User: An arginine on a helix, with an aspartate one turn away, marks this site on a FAS1 domain-containing protein from Cyanobacteriota. The binder is a nanobody, and both chains are numbered sequentially, without an antibody scheme.

Target: MAIMRSSKTKQWMVGFASVGAAALLAACGASEPTVETEAGQAPTTTEESATDPMAGGDTMAEGDTVVDVAASDEDFSILVEAIEAADLTETLSASGPVTVFAPTNEAFEALPEGTLDELLLPENQDLLRQVLTYHVLQDEVPAAEVTTGEVPTAAGTPVSIQVDDATGEVMVNEAMVVTPDIQASNGVIHAIDAVILPPGLTL

Starting nanobody: EVQLVESGGGLVQPGRSLTLSCAASGFTFRIFLMGWYRQAPGKQRELVAAISGRYTLYADSVKGRFTISRDNAKNSIYLQMNSLRPEDTALYYCAARTEDDIFKFYWGQGTQVTVSS

The two are predicted to dock like this:
């Protein structure tokens, strides 16, 4: 299963391959630390997500990213506006796999009067980024794989997941998942009925 | 490249106070969030406090006892830790997030805080 490997690190890691000149050290003795393993390696931040960016061509993702799926559904039009205001469109489109707990327009309208308008002010862009990244998991988690517990988010603080054994309903903090498992090319969207806020953040 | 240097850790008795500091350097993109995380032996790293724009965030376990503050002229944040408990014993890491990759976290090496009698 791990057929694809990242291959990006050929030349800029200090170890400009052993051109042999005295200016280059003994080529870092790159005793094949597979970290820059070459054939097909993905760029990683010291980590191994592996080769996603290198899969071009026929491996172009079929179907739409989480942002594209949200943009095609009018129930998420406010969320898309927020994503654009926070400058998250490129990040969410290029990231994967992700899970997005996507508030519907009704969920945004349930915020106290004026709150949405305030969040969208340019001077609150950093706050909006924190709120929106709290809705994102950096892993693909279908509803069937969700378990009760705390789950890390892209905002760096966890959400609390509650799964009701009797009904199968999923709560994320105080929001209910109303439409699970909306598929996208780079992850999955779960529509939720309220905006979730990081702990300690108030309107 | 962003570098974060923590200081101020140490051994203290329960009920006492300690101040951590973290200075950021080497950034070329705006830092939109800085904060403190901690990791005790055998536990996951958890948020302690963060500051982003004019907003602050605190873990429930530290609300009312810890205060985060920032000095923009020095690109530094501070964590005032009052009423320390043995459960606060951990390696405390400074973290930063920059505008060029909103999902990426930059980490310092950490500073140890030990609370014991």
């Amino acid at each position: 299963m791990a057929i694809m490997r990242s291959s990006k690190t050929k030349q800029w890691m200090v170890g400009f391959a052993s051109v042999g000149a005295a200016a280059l050290l003994a080529a870092c003795g790159a005793s094949e630390p597979t970290v820059e393993t070459e054939a097909g390696q993905a760029p990683t931040t010291t980590e191994e997500s592996a080769t996603d960016p290198m899969a071009g061509g026929d491996t172009m993702a079929e179907g739409d990213t989480v942002v594209d799926v949200a943009a095609s559904d009018e129930d998420f039009s406010i969320l898309v506006e927020a994503i654009e205001a926070a400058d998250l469109t490129e990040t969410l489109s290029a990231s994967g796999p992700v899970t997005v707990f996507a508030p519907t327009n009704e969920a945004f309208e349930a915020l106290p009067e004026g709150t949405l308008d305030e969040l969208l002010l340019p001077e609150n862009q950093d706050l909006l980024r924190q709120v929106l990244t709290y809705h994102v998991l950096q892993d693909e988690v279908p509803a069937a794989e969700v378990t009760t517990g705390e789950v890390p988010t892209a905002a760096g603080t966890p959400v609390s997941i509650q799964v009701d054994d009797a009904t199968g309903e999923v709560m994320v903090n105080e929001a209910m998942v109303v439409t699970p498992d909306i598929q996208a090319s780079n992850g999955v969207i779960h529509a939720i009925d309220a905006v979730i806020l990081p702990p300690g953040l108030t309107l | 490249e962003v570098q974060l240097v923590e200081s101020g850790g140490g051994l203290v008795q329960p009920g006492r106070s300690l101040t951590l500091s973290c200075a950021a350097s080497g950034f070329t993109f705006r830092i939109f969030l800085m904060g403190w995380y901690r990791q005790a032996p055998g536990k996951q790293r958890e948020l302690v406090a963060a500051i982003s724009g004019r907003y602050t965030l605190y873990a429930d376990s530290v609300k009312g006892r810890f205060t985060i503050s920032r000095d923009n002229a020095k690109n530094s944040i501070y964590l005032q830790m009052n009423s320390l408990r043995p459960e606060d014993t951990a390696l405390y890491y400074c973290a930063a997030r920059t505008e060029d990759d909103i999902f990426k976290f930059y980490w310092g090496q950490g500073t140890q805080v030990t609370v014991s009698s």

How do they meet?

Advisor: That arginine, target R129, pairs with binder E99, while target D126 pairs with binder R30. Binder F32 lies against both target residues. In the binder's CDR3, R97 hydrogen-bonds to target Q130, and F103 settles among target T91, L92, S95, T133, V136, Q138 and A154. All structures and outcomes here are computed, not measured. Each mutant is compared with the parent sequence, the best design so far.

User: Is R97Q expected to increase affinity?

Advisor: No, a large decrease is expected. Glutamine hardly reaches target Q130 or the A154 backbone, losing arginine's hydrogen bonds to both. Binder E99 also loses its salt bridge, and new contacts elsewhere in CDR3 apparently cannot compensate.

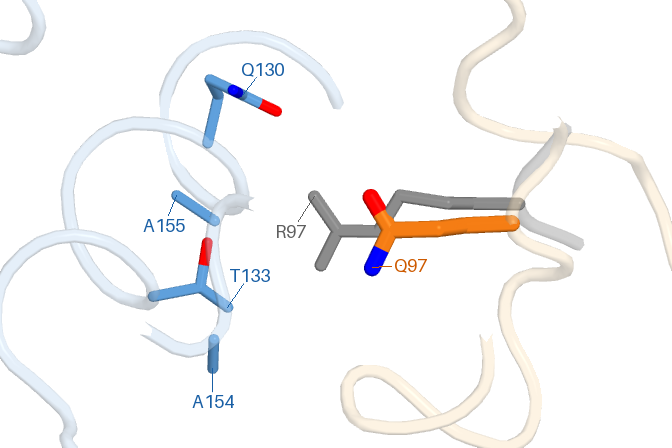
R97Q near target Q130, T133 and A154, with the old side chain gray, the new one orange and target residues blue. Dashes in these pictures mark polar contacts in a single prediction; some don't hold up in repeat predictions, and the text doesn't count them.

User: Does L33A+L57D+R97F make the association less stable?

Advisor: Yes, it is predicted to be far less stable, with no reliable pose. Phenylalanine cannot supply binder R97's hydrogen bonds, and aspartate puts a charge where binder L57 met target Q130 and L201. Either could hurt, but no swap is isolated.

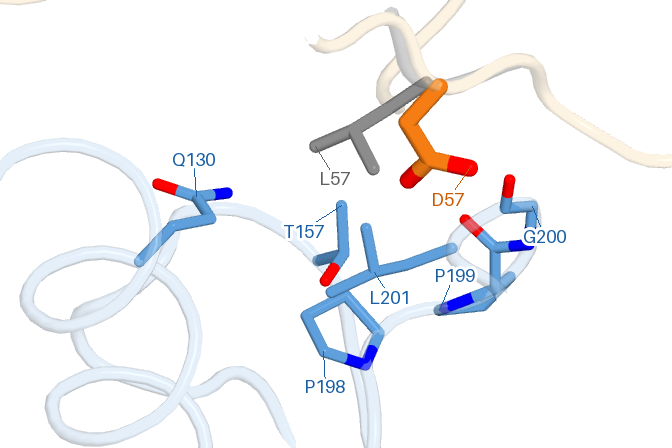
L57D laid onto the earlier pose, near target Q130, G200 and L201.

User: Where does L57I+K104P land relative to the parent sequence?

Advisor: Far below it, with no dependable placement predicted. Binder K104 has no consistent target contact, but proline could distort CDR3. Isoleucine's earlier branching might also fit poorly beside target L201.

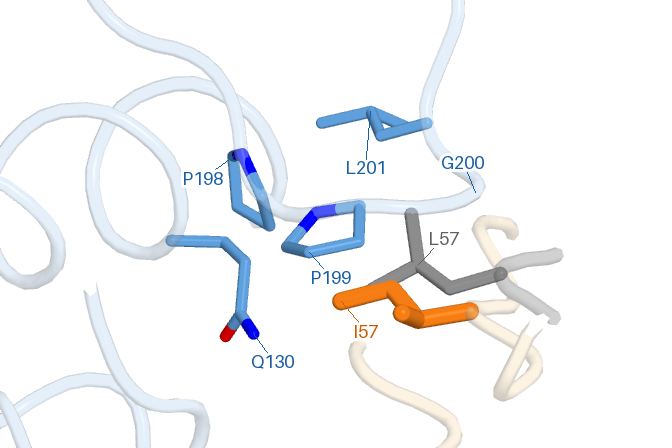
L57I near target Q130, G200 and L201.

User: Does R30S+T56V leave the target more firmly bound?

Advisor: No, much less firmly in the prediction, which settles on no pose. Serine cannot keep binder R30's salt bridge to target D126, whereas binder T56 only grazes target G200. The lost charge is a plausible cause, though untested alone.

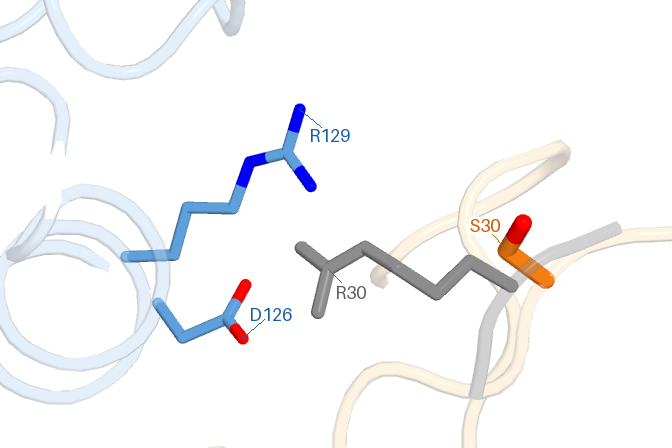
R30S near target D126 and R129.

User: Does Y55A improve binding?

Advisor: No, predicted binding is worse. This CDR2 tyrosine rests against target L127, and alanine seems too short to cover that hydrophobic side chain. Binder L57 also slips off target Q130.

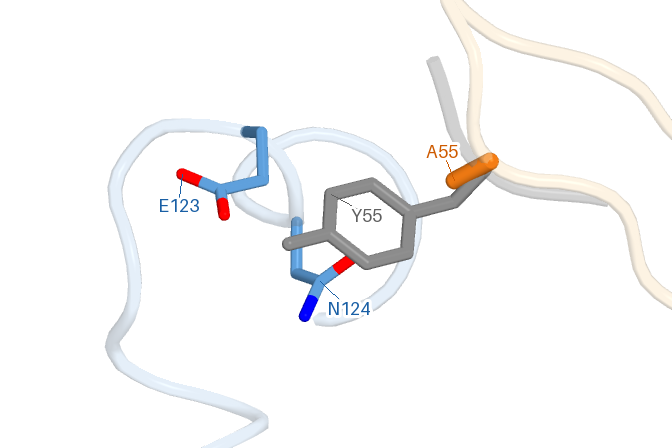
Y55A near target E123 and N124, with the old binder laid onto the new pose.

User: Should F32P raise affinity?

Advisor: No, a steep drop is expected, and the pose is unresolved. Proline removes the aromatic ring lying against target D126 and R129 and may also bend CDR1.

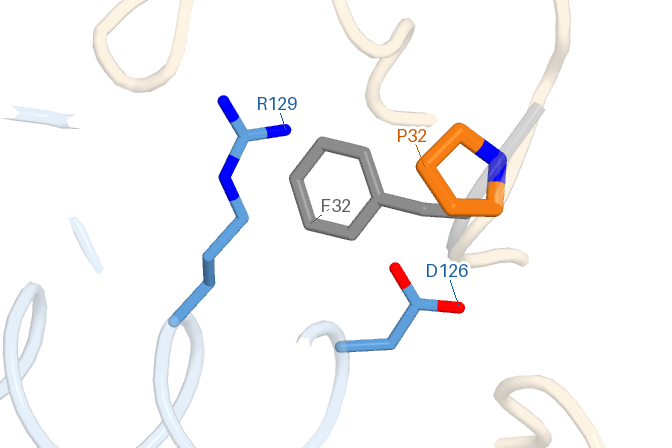
F32P near target D126 and R129.

User: Does F32N+R97K+F103I destabilize the complex?

Advisor: Yes, predicted stability falls sharply, and no trustworthy pose emerges. The binder gives up the ring beside target R129, the ring beside target V136 and the arginine bonded to target Q130. Their separate costs cannot be told apart.

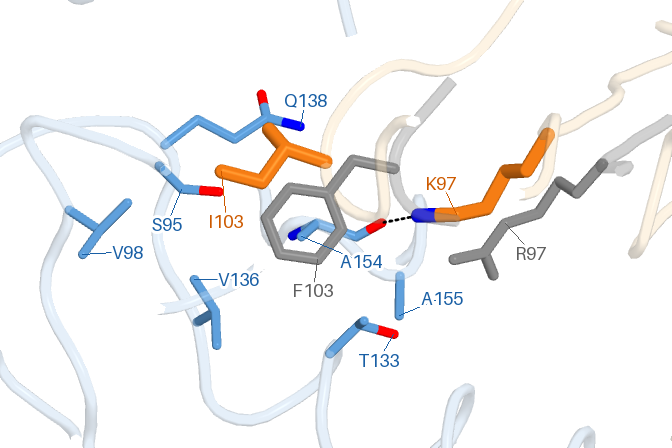
F103I and R97K near target T133, V136, Q138 and A154.

User: Where does R54K+E99D rank against the parent sequence?

Advisor: Above it in the predictions, so it becomes the parent sequence. Binder D99 keeps the salt bridge to target R129 and, in this model, avoids glutamate's close approach to the negative target D126. Binder K54 loses arginine's hydrogen bond to target N124. Reduced repulsion may explain the gain, but the swaps come together.

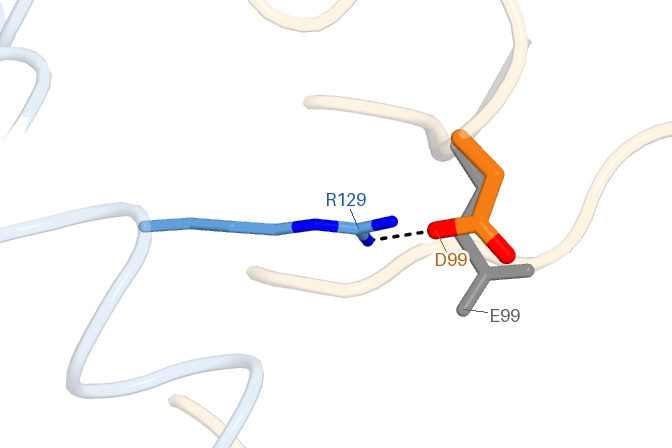
E99D beside target R129.

User: Is the target held more firmly with S52R+G53Y+I102W?

Advisor: No, the predicted hold is far weaker, without a credible pose. Binder S52 and G53 sit just at the edge of target D126, and binder I102 fits against target L88 and R129. Every replacement is larger, which suggests crowding.

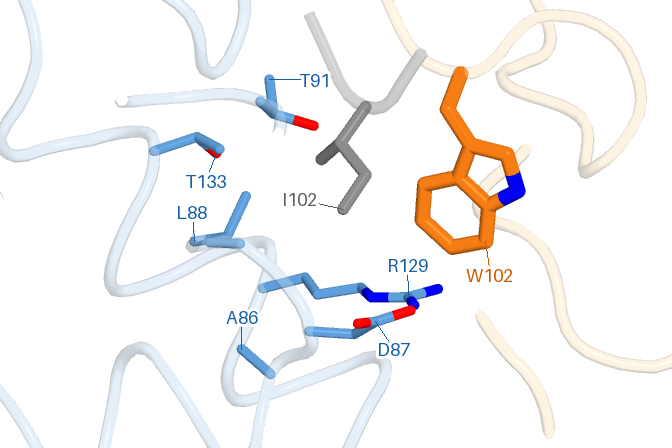
I102W laid onto the earlier pose, near target L88, T91 and R129.

User: Does Y55M help binding?

Advisor: Yes, predicted binding improves, and the swap joins the parent sequence. Methionine keeps the contact with target L127 that alanine loses, while giving up tyrosine's packing and hydrogen bond with target N124. A flexible hydrophobic chain may suit that leucine, though the contacts alone don't explain the gain.

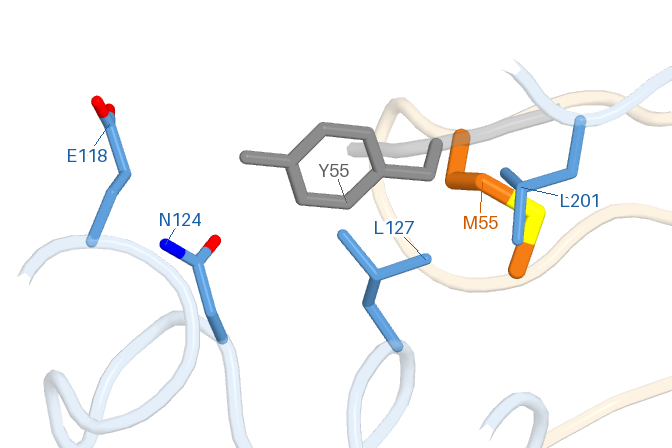
Y55M near target N124, L127 and L201.

User: Is higher affinity expected from L33N+Y58W?

Advisor: No, a decrease is expected. Binder position 33 still only brushes target Q130, and binder W58 loses tyrosine's faint contact with target P199 and G200. The pose shifts and binder Y37 loses its hydrogen bond to the target G156 backbone, but the cause of the decline is unclear.

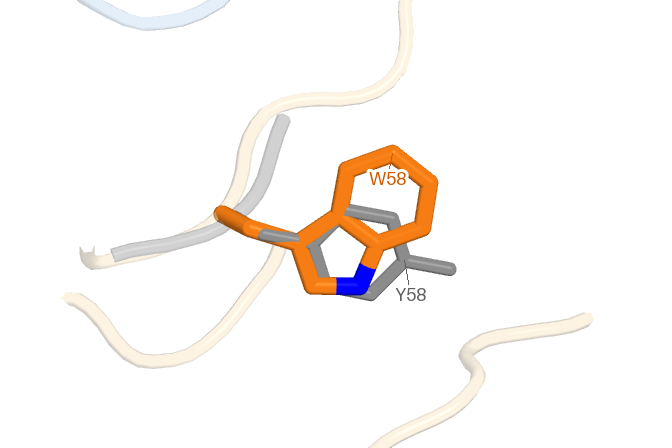
Y58W, with the old binder laid onto the new pose and no target residue close enough to draw.

User: Does F32M+F105Y make the association less stable?

Advisor: Yes, much less stable by prediction, with the binder's placement uncertain. Methionine replaces the flat ring against target D126 and R129, while tyrosine adds a hydroxyl where binder F105 meets target A155 and G156. Either might spoil a close fit.

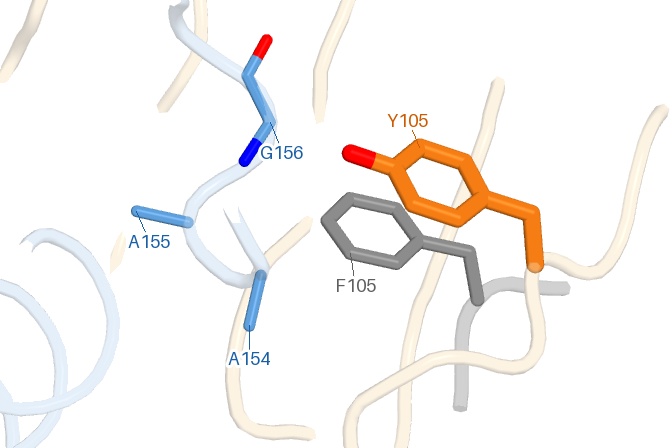
F105Y near target A154, A155 and G156.

User: Where does the S52I mutant land?

Advisor: On par in the predictions, so the parent sequence stays. Isoleucine presses against target D126 and Q130, where serine only skims D126. However, the pose shifts, trading hydrogen bonds and losing the packing of binder L47 on target T157 and binder L57 on target Q130. Gains and losses seem to cancel.

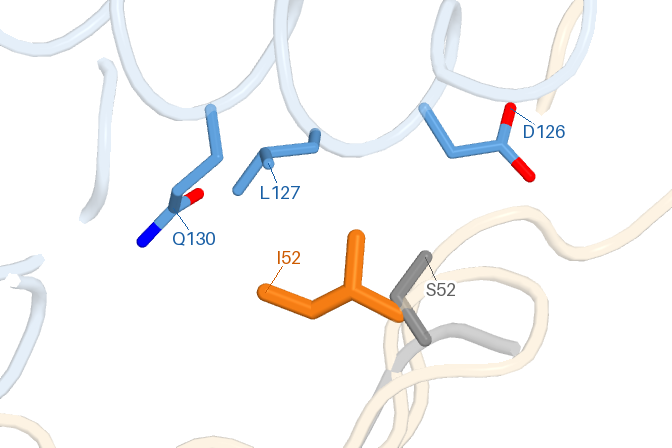
S52I near target D126, L127 and Q130.

User: Does F29S+K54R+I102V tighten the hold on the target?

Advisor: No, the modelled hold is about as firm, and these swaps are not kept. Binder position 29 has no lasting target contact either way, binder R54 regains its hydrogen bond to target N124, and valine covers target L88 and R129 as isoleucine does.

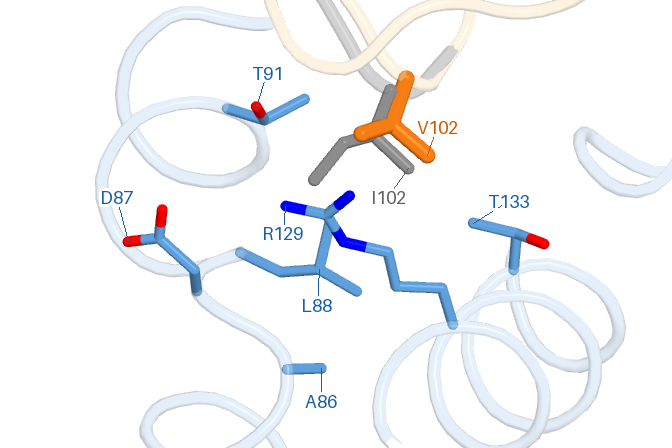
I102V near target L88, T91 and R129.

User: Does L33Y+S52I+M55Y improve binding?

Advisor: Yes, it is predicted to, and this mutant becomes the parent sequence. Binder Y33 leans on target Q130, which leucine scarcely reaches, and binder I52 meets target D126 and Q130. Binder Y55 stays on target L127 and hydrogen-bonds to target N124. Meanwhile, binder Y37 leaves target G156 and binder L57 leaves target Q130. Since S52I alone is neutral and M55Y reverses a favorable swap, L33Y or cooperation among the swaps may be responsible.

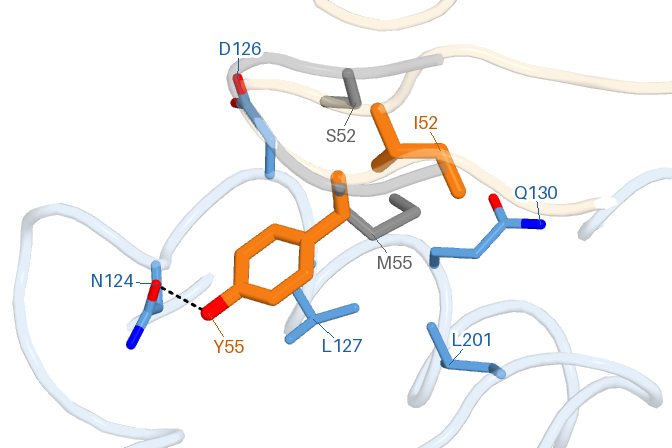
M55Y and S52I near target N124, D126, L127 and Q130.

User: Which design is best overall?

Advisor: The one carrying L33Y+S52I+R54K+E99D relative to the start. It is predicted to bind far better than the starting nanobody, and its interface is modelled with confidence.

Final sequence: EVQLVESGGGLVQPGRSLTLSCAASGFTFRIFYMGWYRQAPGKQRELVAAIIGKYTLYADSVKGRFTISRDNAKNSIYLQMNSLRPEDTALYYCAARTDDDIFKFYWGQGTQVTVSS

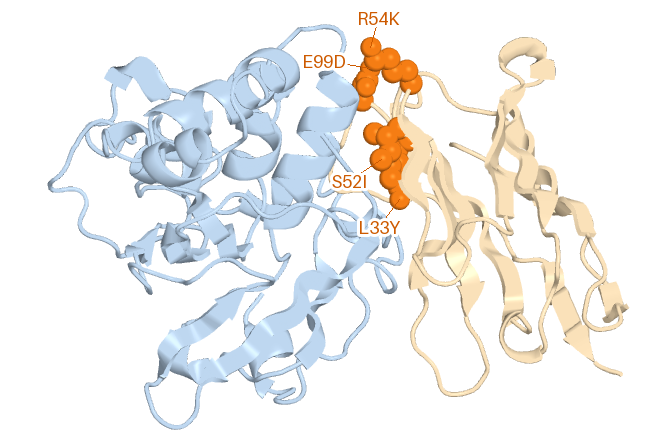
The final complex, with the target pale blue, the binder pale orange and side chains that differ from the start as orange spheres.

User: What does this target want from a binder?

Advisor: The predictions favor matched charges and close packing along the target helix bearing D126, R129 and Q130. On the binder, that means arginine at 30, aspartate at 99, phenylalanine at 32, and tyrosine at 33 together with isoleucine at 52. Binder R97 supplies hydrogen bonds to target Q130, T133 and the A154 backbone, while binder position 55 does best with a side chain that covers target L127, such as methionine or tyrosine.

The favored designs also keep hydrophobic binder residues around these: F103 in its broad patch, F105 at target A155 and G156, L47 at target T157, L57 at target L201, and isoleucine or valine at 102 against target L88.

Single swaps argue against binder proline at 32, alanine at 55 and glutamine at 97. Less certainly, because the swaps are combined, the predictions disfavor losing the charge at 30, adding charge at 57, putting proline at 104, replacing F103 or F105, and enlarging 52, 53 and 102 all at once.